# Minibinder design against an Hpt domain-containing protein

The target is an Hpt domain-containing protein from Flammeovirga.

Target sequence: MDTLFFKTYSSIPLLKQNVWLKFKTFAREDQLKLLIETFGNDVHDLVDATRQGIAQNSKMKVKRSLHTLKGMAATVGASRLQFIAQKAESLDPQLIRKNHLIEEIEKCGNASVKEMNNS

Starting binder sequence: MLHERLIRFARDAAEHMVPSPSAPFNEIVARILLDGLEEAGGGMPRDELEFARDVLERLIERSREAAREAAQ

Predicted starting complex, target first:
């Protein structure tokens, strides 16, 4: 990944407030807690599915799991996670592994969940 | 204004929904949006409310289909 990617990626907020605040406004406290927990669990499962796809060198499996992750992130306003998932989705599994993108996706997902709990 | 943004969310969610090994995320999102529409719906035109509910119900149905496919 080049310098422009890292500059752009780092400048994107973990949560797009105009999206995330809608969930905080409409959700009951128990619903919001369940949403955050479910999001975190699904991010973990999709990261694992992506790792399996990379190990199998399966473009289709990697693309499917990253496409789902991108959509989930977009839904709740996890804009940084959405960005890296979208970028990784277009790459060959070999390039994802070589650039350590799955590790960065996992870190970003964890940071997004932490931000949801702190906002 | 509020229900317009909620309708846009429902459309965006439906467009980004793909088969997933976990249906619970899609279901909780849809439930939050449905409950919010019911609370706000007194000021919403009837046809817009029905459309938003249809989109959210389709979201739940697609989630359940994805869960059934993953279980096989």
């Amino acid at each position: 990944m080049d310098t422009l990617f890292f500059k752009t990626y780092s400048s994107i907020p973990l949560l797009k407030q105009n999206v995330w605040l809608k969930f905080k406004t409409f959700a009951r406290e128990d619903q919001l807690k369940l949403l955050i927990e479910t999001f975190g669990n699904d991010v973990h499962d999709l990261v694992d599915a992506t790792r399996q796809g990379i190990a199998q060198n399966s473009k289709m499996k990697v693309k499917r799991s990253l496409h789902t992750l991108k959509g989930m992130a977009a839904t709740v306003g996890a804009s940084r996670l959405q960005f890296i998932a979208q970028k990784a989705e277009s790459l060959d599994p070999q390039l994802i592994r070589k650039n350590h993108l799955i590790e960065e996706i996992e870190k970003c997902g964890n940071a997004s969940v932490k931000e949801m709990n702190n906002s | 204004m509020l229900h317009e943004r909620l309708i846009r969310f429902a459309r965006d969610a439906a467009e980004h929904m793909v088969p997933s090994p976990s249906a619970p995320f899609n279901e909780i999102v849809a439930r939050i949006l449905l409950d919010g529409l019911e609370e706000a719906g007194g000021g919403m035109p009837r046809d817009e409310l029905e459309f938003a509910r249809d989109v959210l119900e389709r979201l739940i149905e697609r989630s359940r289909e994805a869960a059934r496919e993953a279980a096989q």

All structures and binding effects here are model predictions, and experiments might show something different.

## 1. V29A

What happens when the binder's Val29, which rests against the target's Phe23 and Thr75 from helix 2, shrinks to alanine?

The score shows no real difference, and the starting design remains the baseline. Ala29 keeps Phe23 but loses Thr75. Elsewhere, binder Ser20 meets target Thr68 and binder Ile28 meets target Thr38, which may offset the loss.

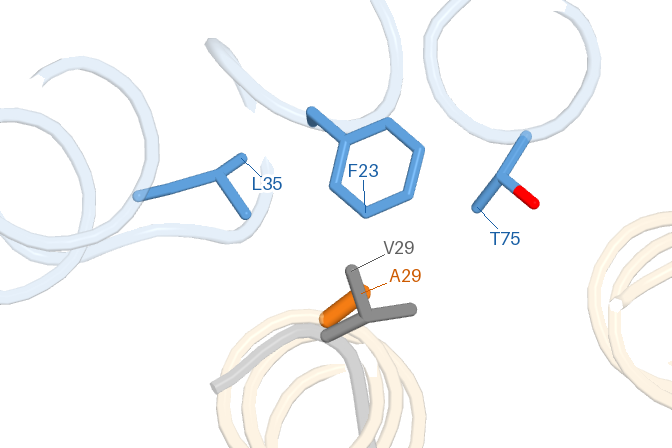
V29A beside target Phe23, Leu35 and Thr75, with the old side chain gray, the new one orange and the target's residues blue. Each close-up shows one of several predicted models, with close polar atoms joined by dashes; only those that persist from model to model count as bonds in the text.

## 2. P24L

Pro24, in the binder's helix 2, only grazes the target's Thr38. How does leucine fare there?

Predicted binding is about the same, so the baseline keeps proline. The longer Leu24 does settle against Thr38, but a little more contact with this small, partly polar residue seems to be worth little.

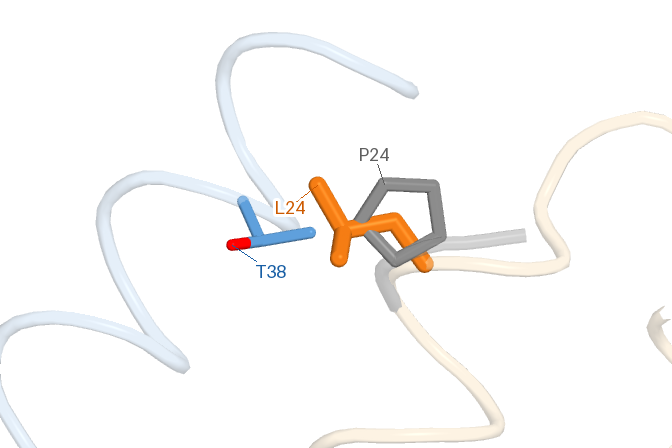
P24L next to the target's Thr38.

## 3. V18K

The binder's loop residue Val18 lies against His67 and Thr68 of the target. What does a long, charged lysine do in its place?

The calculation has no clear preference, and the substitution is not kept. Lys18 makes no lasting contact with the target, which suggests that the valine's contacts contribute little.

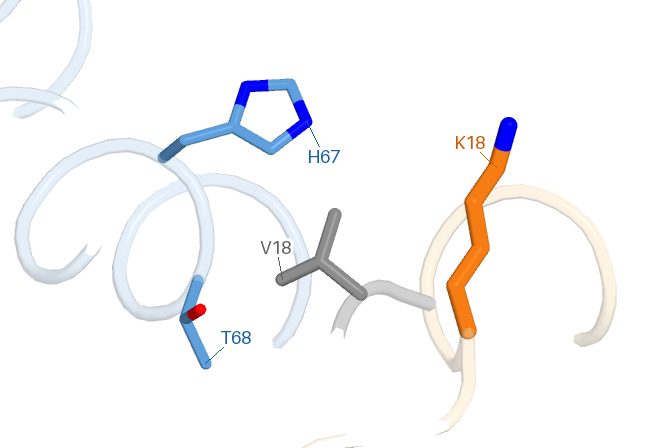
V18K with target His67 and Thr68.

## 4. G36R

Gly36, in the binder's helix 2, just brushes the target's Phe26. What follows when it becomes arginine?

This design is predicted to bind far more tightly and becomes the baseline. Arg36 lies against Phe26, and the binder shifts its pose. Binder Ser22 now touches target Met72, binder Ile28 reaches target Thr38, and the backbone of binder Phe25 forms a hydrogen bond with target Asp42.

Arginine's long side chain can cover an aromatic ring as glycine cannot, and replacing glycine often steadies a helix. Either effect may help, although the gain could owe as much to the new pose as to the local contact.

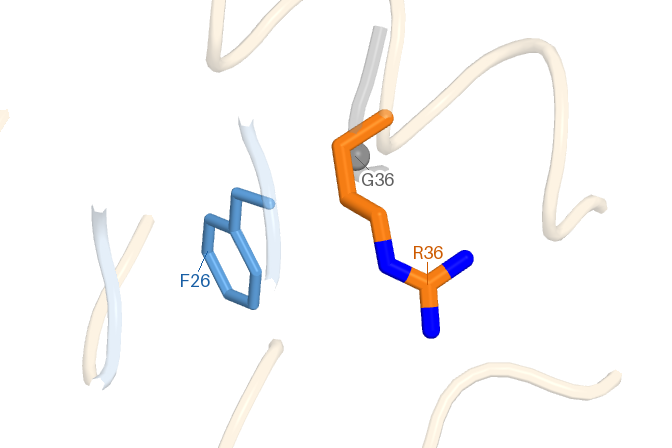
G36R beside the target's Phe26.

## 5. E69D

In the binder's helix 3, Glu69 leans on the target's Arg64 and forms a salt bridge with it. Does shortening it to aspartate matter?

By the score the two are about level, and Glu69 stays. Asp69 preserves both the contact and the salt bridge, so either acidic side chain appears long enough.

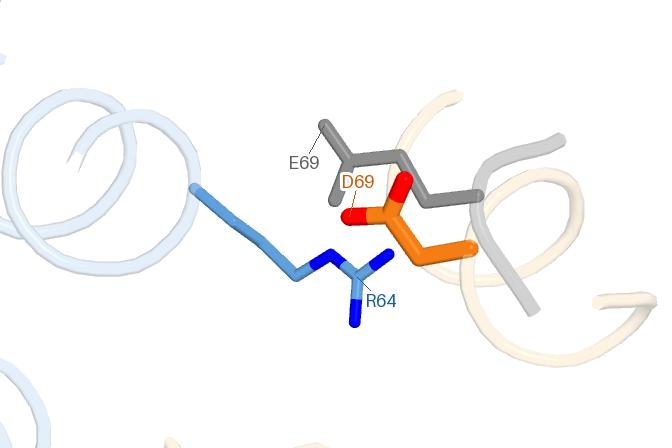
E69D with the target's Arg64.

## 6. F51R

The binder's Phe51, in helix 3, sits against Val19, Lys22, Phe23 and Phe26 of the target. How does arginine compare?

The calculation strongly disfavors it, leaving the baseline unchanged. Arg51 finds no stable contact, and the pose moves. Binder Leu6 and Phe9 come onto the same target patch, but the salt bridge from binder Asp47 to target Lys22 disappears, as do the contacts of binder Met44 with target Phe26 and binder Pro21 with target Leu46.

A largely hydrophobic patch with a lysine in it probably suits a neutral ring much better than another positive charge.

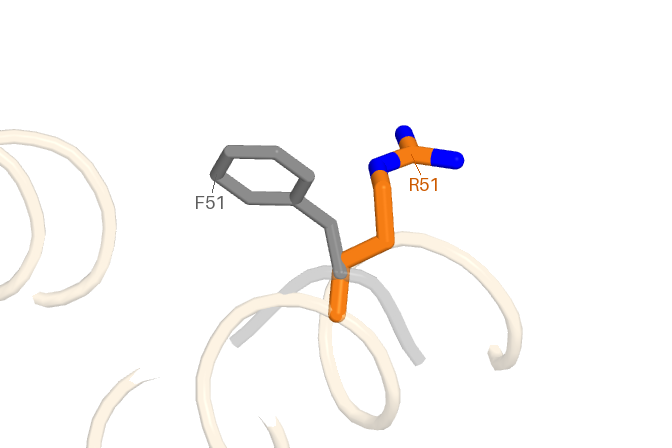
F51R, with the old binder laid onto the new pose and no target residue near enough to be drawn.

## 7. F25R + F51Q

Phe25, in the binder's helix 2, nestles among the target's Leu35, Phe39, Met72, Thr75 and Val76, while its backbone bonds to Asp42. Binder Phe51 covers the target patch from Val19 to Phe26. What if they become arginine and glutamine, respectively?

The pair is far inferior by the score and is dropped. The model cannot place the binder reliably, so there are no new contacts to interpret. Putting polar groups against two hydrophobic sites is a plausible cause, but their shares cannot be separated.

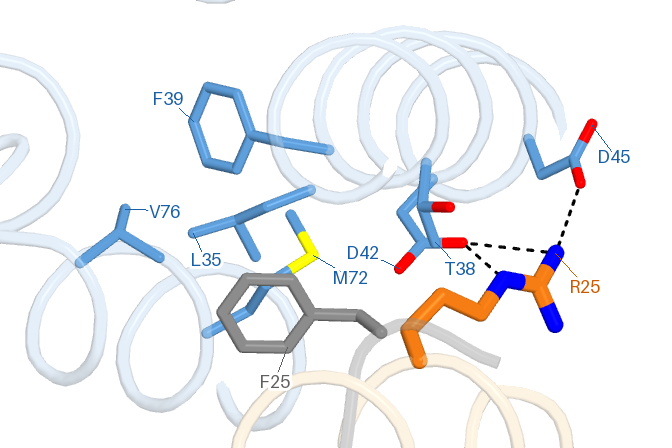
F25R amid target Leu35, Thr38, Phe39, Asp42, Met72 and Val76.

## 8. F25R + V29H

What if arginine replaces binder Phe25, in its pocket around target Phe39, while histidine replaces binder Val29, a helical turn away against target Phe23 and Thr75?

Predicted binding is much weaker, and the baseline stands. Again the binder's position is too uncertain to read. F25R is common to this trial and the previous one, which makes it a suspect, though the bulkier, more polar His29 could also contribute.

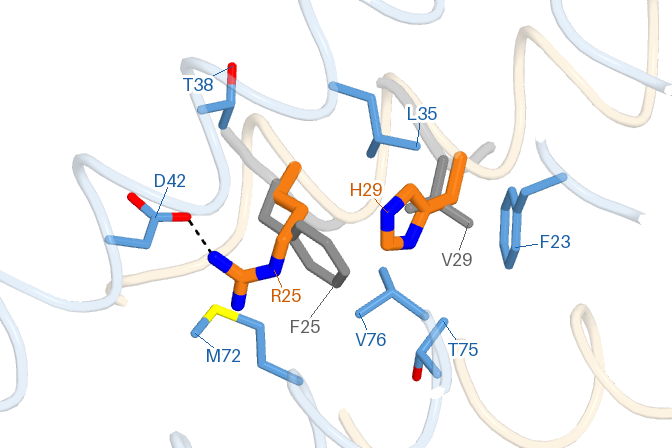
F25R + V29H with target Phe23, Leu35, Met72, Thr75 and Val76.

## 9. R62M

Arg62, in the binder's helix 3, lies over the target's Gly71 and forms a hydrogen bond with its Thr75. What is the effect of methionine here?

The substitution is favored by the calculation and joins G36R in the baseline. Met62 gives up the hydrogen bond, stays on Gly71 and also reaches target Met72. Nearby, binder Arg58 gains contact with target Ala74.

Glycine leaves a shallow spot on a helix, and with a methionine next to it, this one probably suits a flexible, nonpolar side chain better than a charged one.

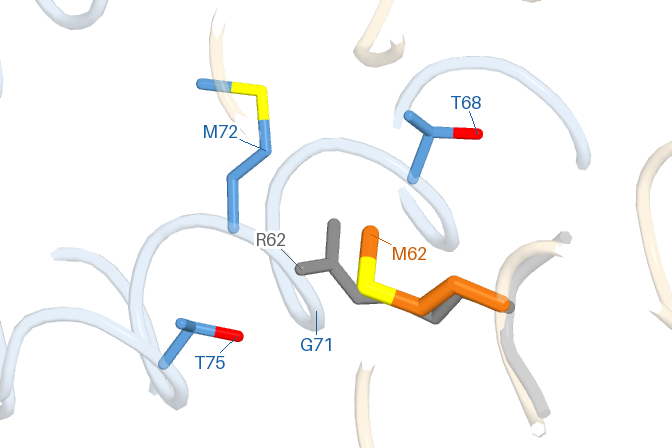
R62M beside target Thr68, Gly71, Met72 and Thr75.

## 10. P24E + L33Y

In the baseline's helix 2, Pro24 now touches the target's Asp42, and Leu33 touches its Phe26. How do glutamate at 24 and tyrosine at 33 fare together?

They are predicted to bind far more weakly, and neither is carried forward. Glu24 contacts target Thr38 instead of Asp42, while Tyr33 spans target Phe23 and Phe26. The binder loses its Phe25 backbone bond to Asp42, along with Ser22's contact with target Met72 and Met44's with Phe26. Binder Arg5 also ends up near the like-charged target Lys22.

Glutamate may be repelled by Asp42, or tyrosine may crowd its neighbors; this trial cannot tell which.

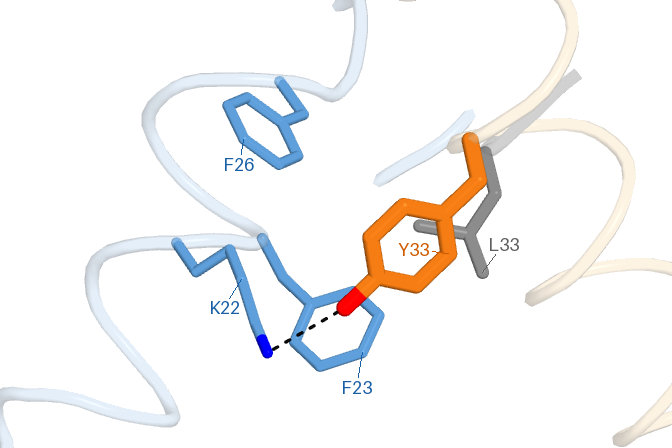
L33Y with target Lys22, Phe23 and Phe26.

## 11. V29P + L33V

Binder Val29 contacts the target's Phe23 and Thr75, and binder Leu33 contacts its Phe26. What comes of changing them to proline and valine, respectively?

The score puts this design far below the baseline, so it is set aside. Pro29 keeps its predecessor's partners and adds target Leu35, but Val33 hardly reaches Phe26. Binder Phe25 loses target Thr75, and binder Ser22 loses target Met72.

Proline lacks the backbone NH needed within a helix, and valine is both shorter and less suited to helices than leucine. Either could unsettle helix 2.

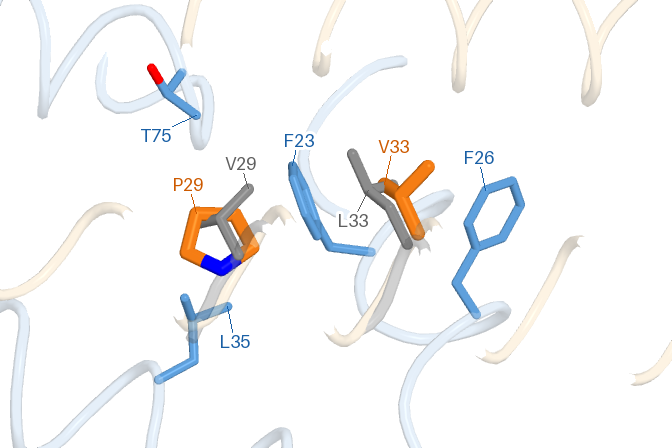
V29P + L33V with target Phe23, Phe26, Leu35 and Thr75.

## 12. I28L

The binder's Ile28, in helix 2, meets Leu34, Leu35 and Thr38 of the target. Does its isomer, leucine, behave differently?

Predicted binding hardly moves, and isoleucine is retained. Leu28 holds both target leucines but loses Thr38, and binder Met62 slips off target Met72. Hydrophobic bulk seems to matter more here than exact branching.

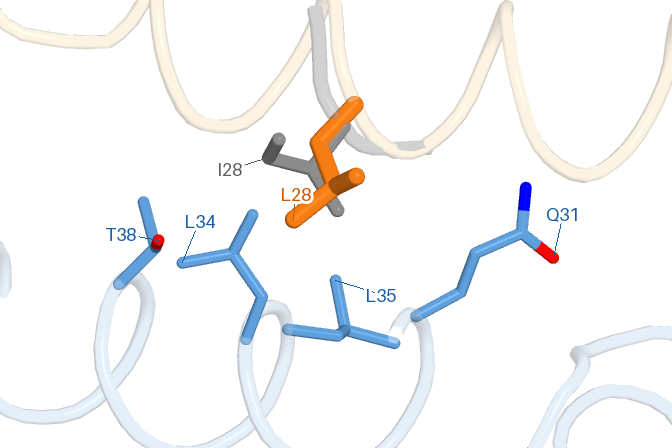
I28L beside target Gln31, Leu34, Leu35 and Thr38.

## 13. D35E

Asp35, in the binder's helix 2, makes a salt bridge with the target's Arg28 and a hydrogen bond with its Gln31. What does lengthening it to glutamate do?

The calculation rates the two alike, so Asp35 remains. Glu35 makes the same interactions, probably because its flexible partners can accommodate the extra length.

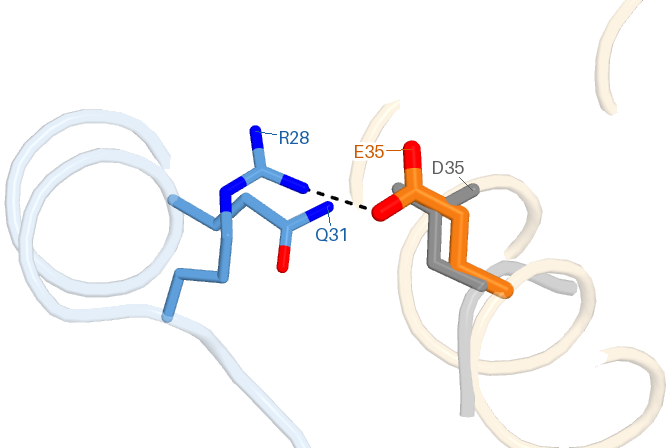
D35E with target Arg28 and Gln31.

## 14. F25D

Binder Phe25 occupies the pocket formed by target Leu35, Phe39, Met72, Thr75 and Val76. What happens with aspartate there as the only substitution?

The result is far inferior by the score, and the baseline keeps its ring. Asp25 touches only target Thr38 and Met72, and its charge sits close to that of target Asp42. Binder Ser22 and Met62 both lose Met72.

This trial isolates position 25. Charge repulsion may add to the cost, but designs with positive Arg25 also fare poorly, so the likeliest shared explanation is the loss of a hydrophobic ring from the pocket.

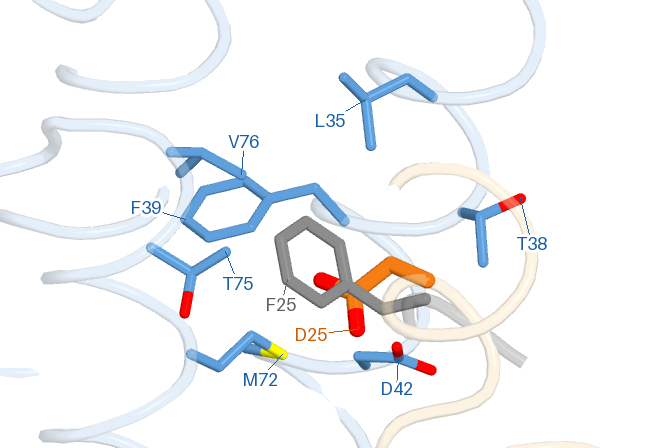
F25D among target Leu35, Phe39, Asp42, Met72, Thr75 and Val76.

## 15. L59H

Leu59, in the binder's helix 3, has only glancing contact with the target's Thr75. How does histidine do?

The calculation disfavors it by a wide margin, and Leu59 stays. His59 has no persistent target contact, while binder Arg58 loses target Ala74 and binder Met62 loses target Met72.

The leucine's own slight contact does not explain so large a change. It may instead support the binder's fold and hold those neighbors in position.

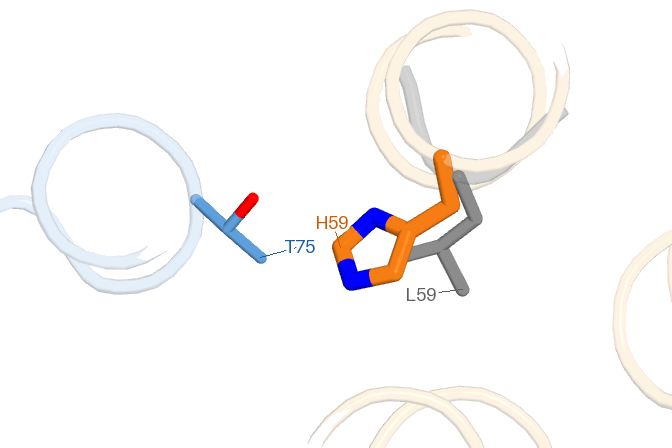
L59H near the target's Thr75.

## 16. F9L + M17P

In the baseline, neither Phe9 in the binder's helix 1 nor Met17 in the following loop stays in touch with the target. What happens when they become leucine and proline, respectively?

The design is predicted to bind more tightly, and both substitutions enter the baseline. Neither new residue has a lasting target contact. Elsewhere, binder Ile28 gains target Gln31, and binder Pro21 loses target Leu46.

These contacts do not readily explain the gain. Proline might stiffen the loop, or leucine might fit the binder's fold better, but neither is tested alone.

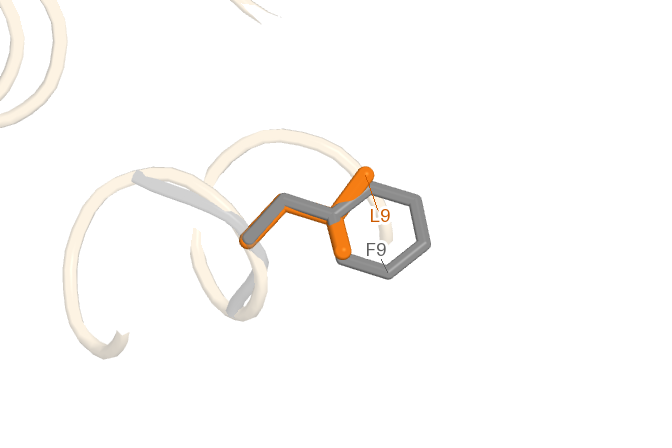
F9L, with no target residue close enough to be drawn.

## What the target wants from a binder

The best design overall carries F9L + M17P + G36R + R62M. It is far superior to the start by the score, and its interface is modelled with confidence.

Final binder sequence: MLHERLIRLARDAAEHPVPSPSAPFNEIVARILLDRLEEAGGGMPRDELEFARDVLERLIEMSREAAREAAQ

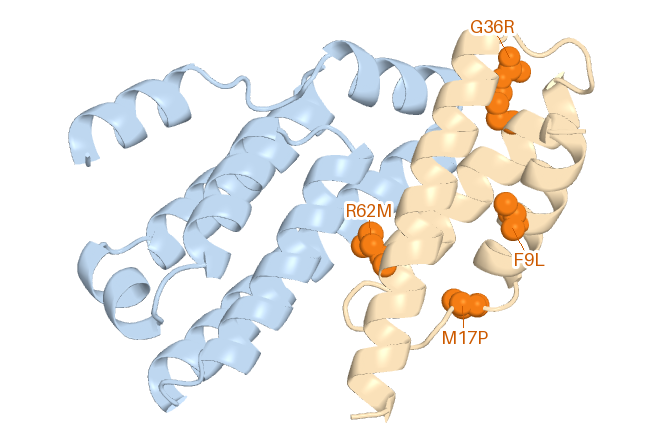
The whole final complex, with the target pale blue, the binder pale orange and side chains that differ from the start as orange spheres.

The predictions favor an interface built on binder helices 2 and 3, anchored by two aromatic rings. Binder Phe25 fills the pocket of target Leu35, Phe39, Met72, Thr75 and Val76, while binder Phe51 covers target Val19, Lys22, Phe23 and Phe26.

Around these anchors, the favored binder has nonpolar side chains at 28, 29, 32 and 33, with leucine matching isoleucine at 28. Arginine is preferred to glycine at binder position 36, against target Phe26, and methionine to arginine at 62, over target Gly71 and Met72. Acidic binder residues at 35, 47 and 69 pair with target Arg28, Lys22 and Arg64, respectively; either aspartate or glutamate serves at 35 and 69.

The calculations argue against charge at either aromatic anchor and against histidine in place of binder Leu59. Paired substitutions also suggest caution, with less certainty, about proline or histidine at binder position 29, glutamate at 24, and tyrosine or valine at 33. Residues with little or no target contact still deserve attention, since changing them can move predicted binding in either direction.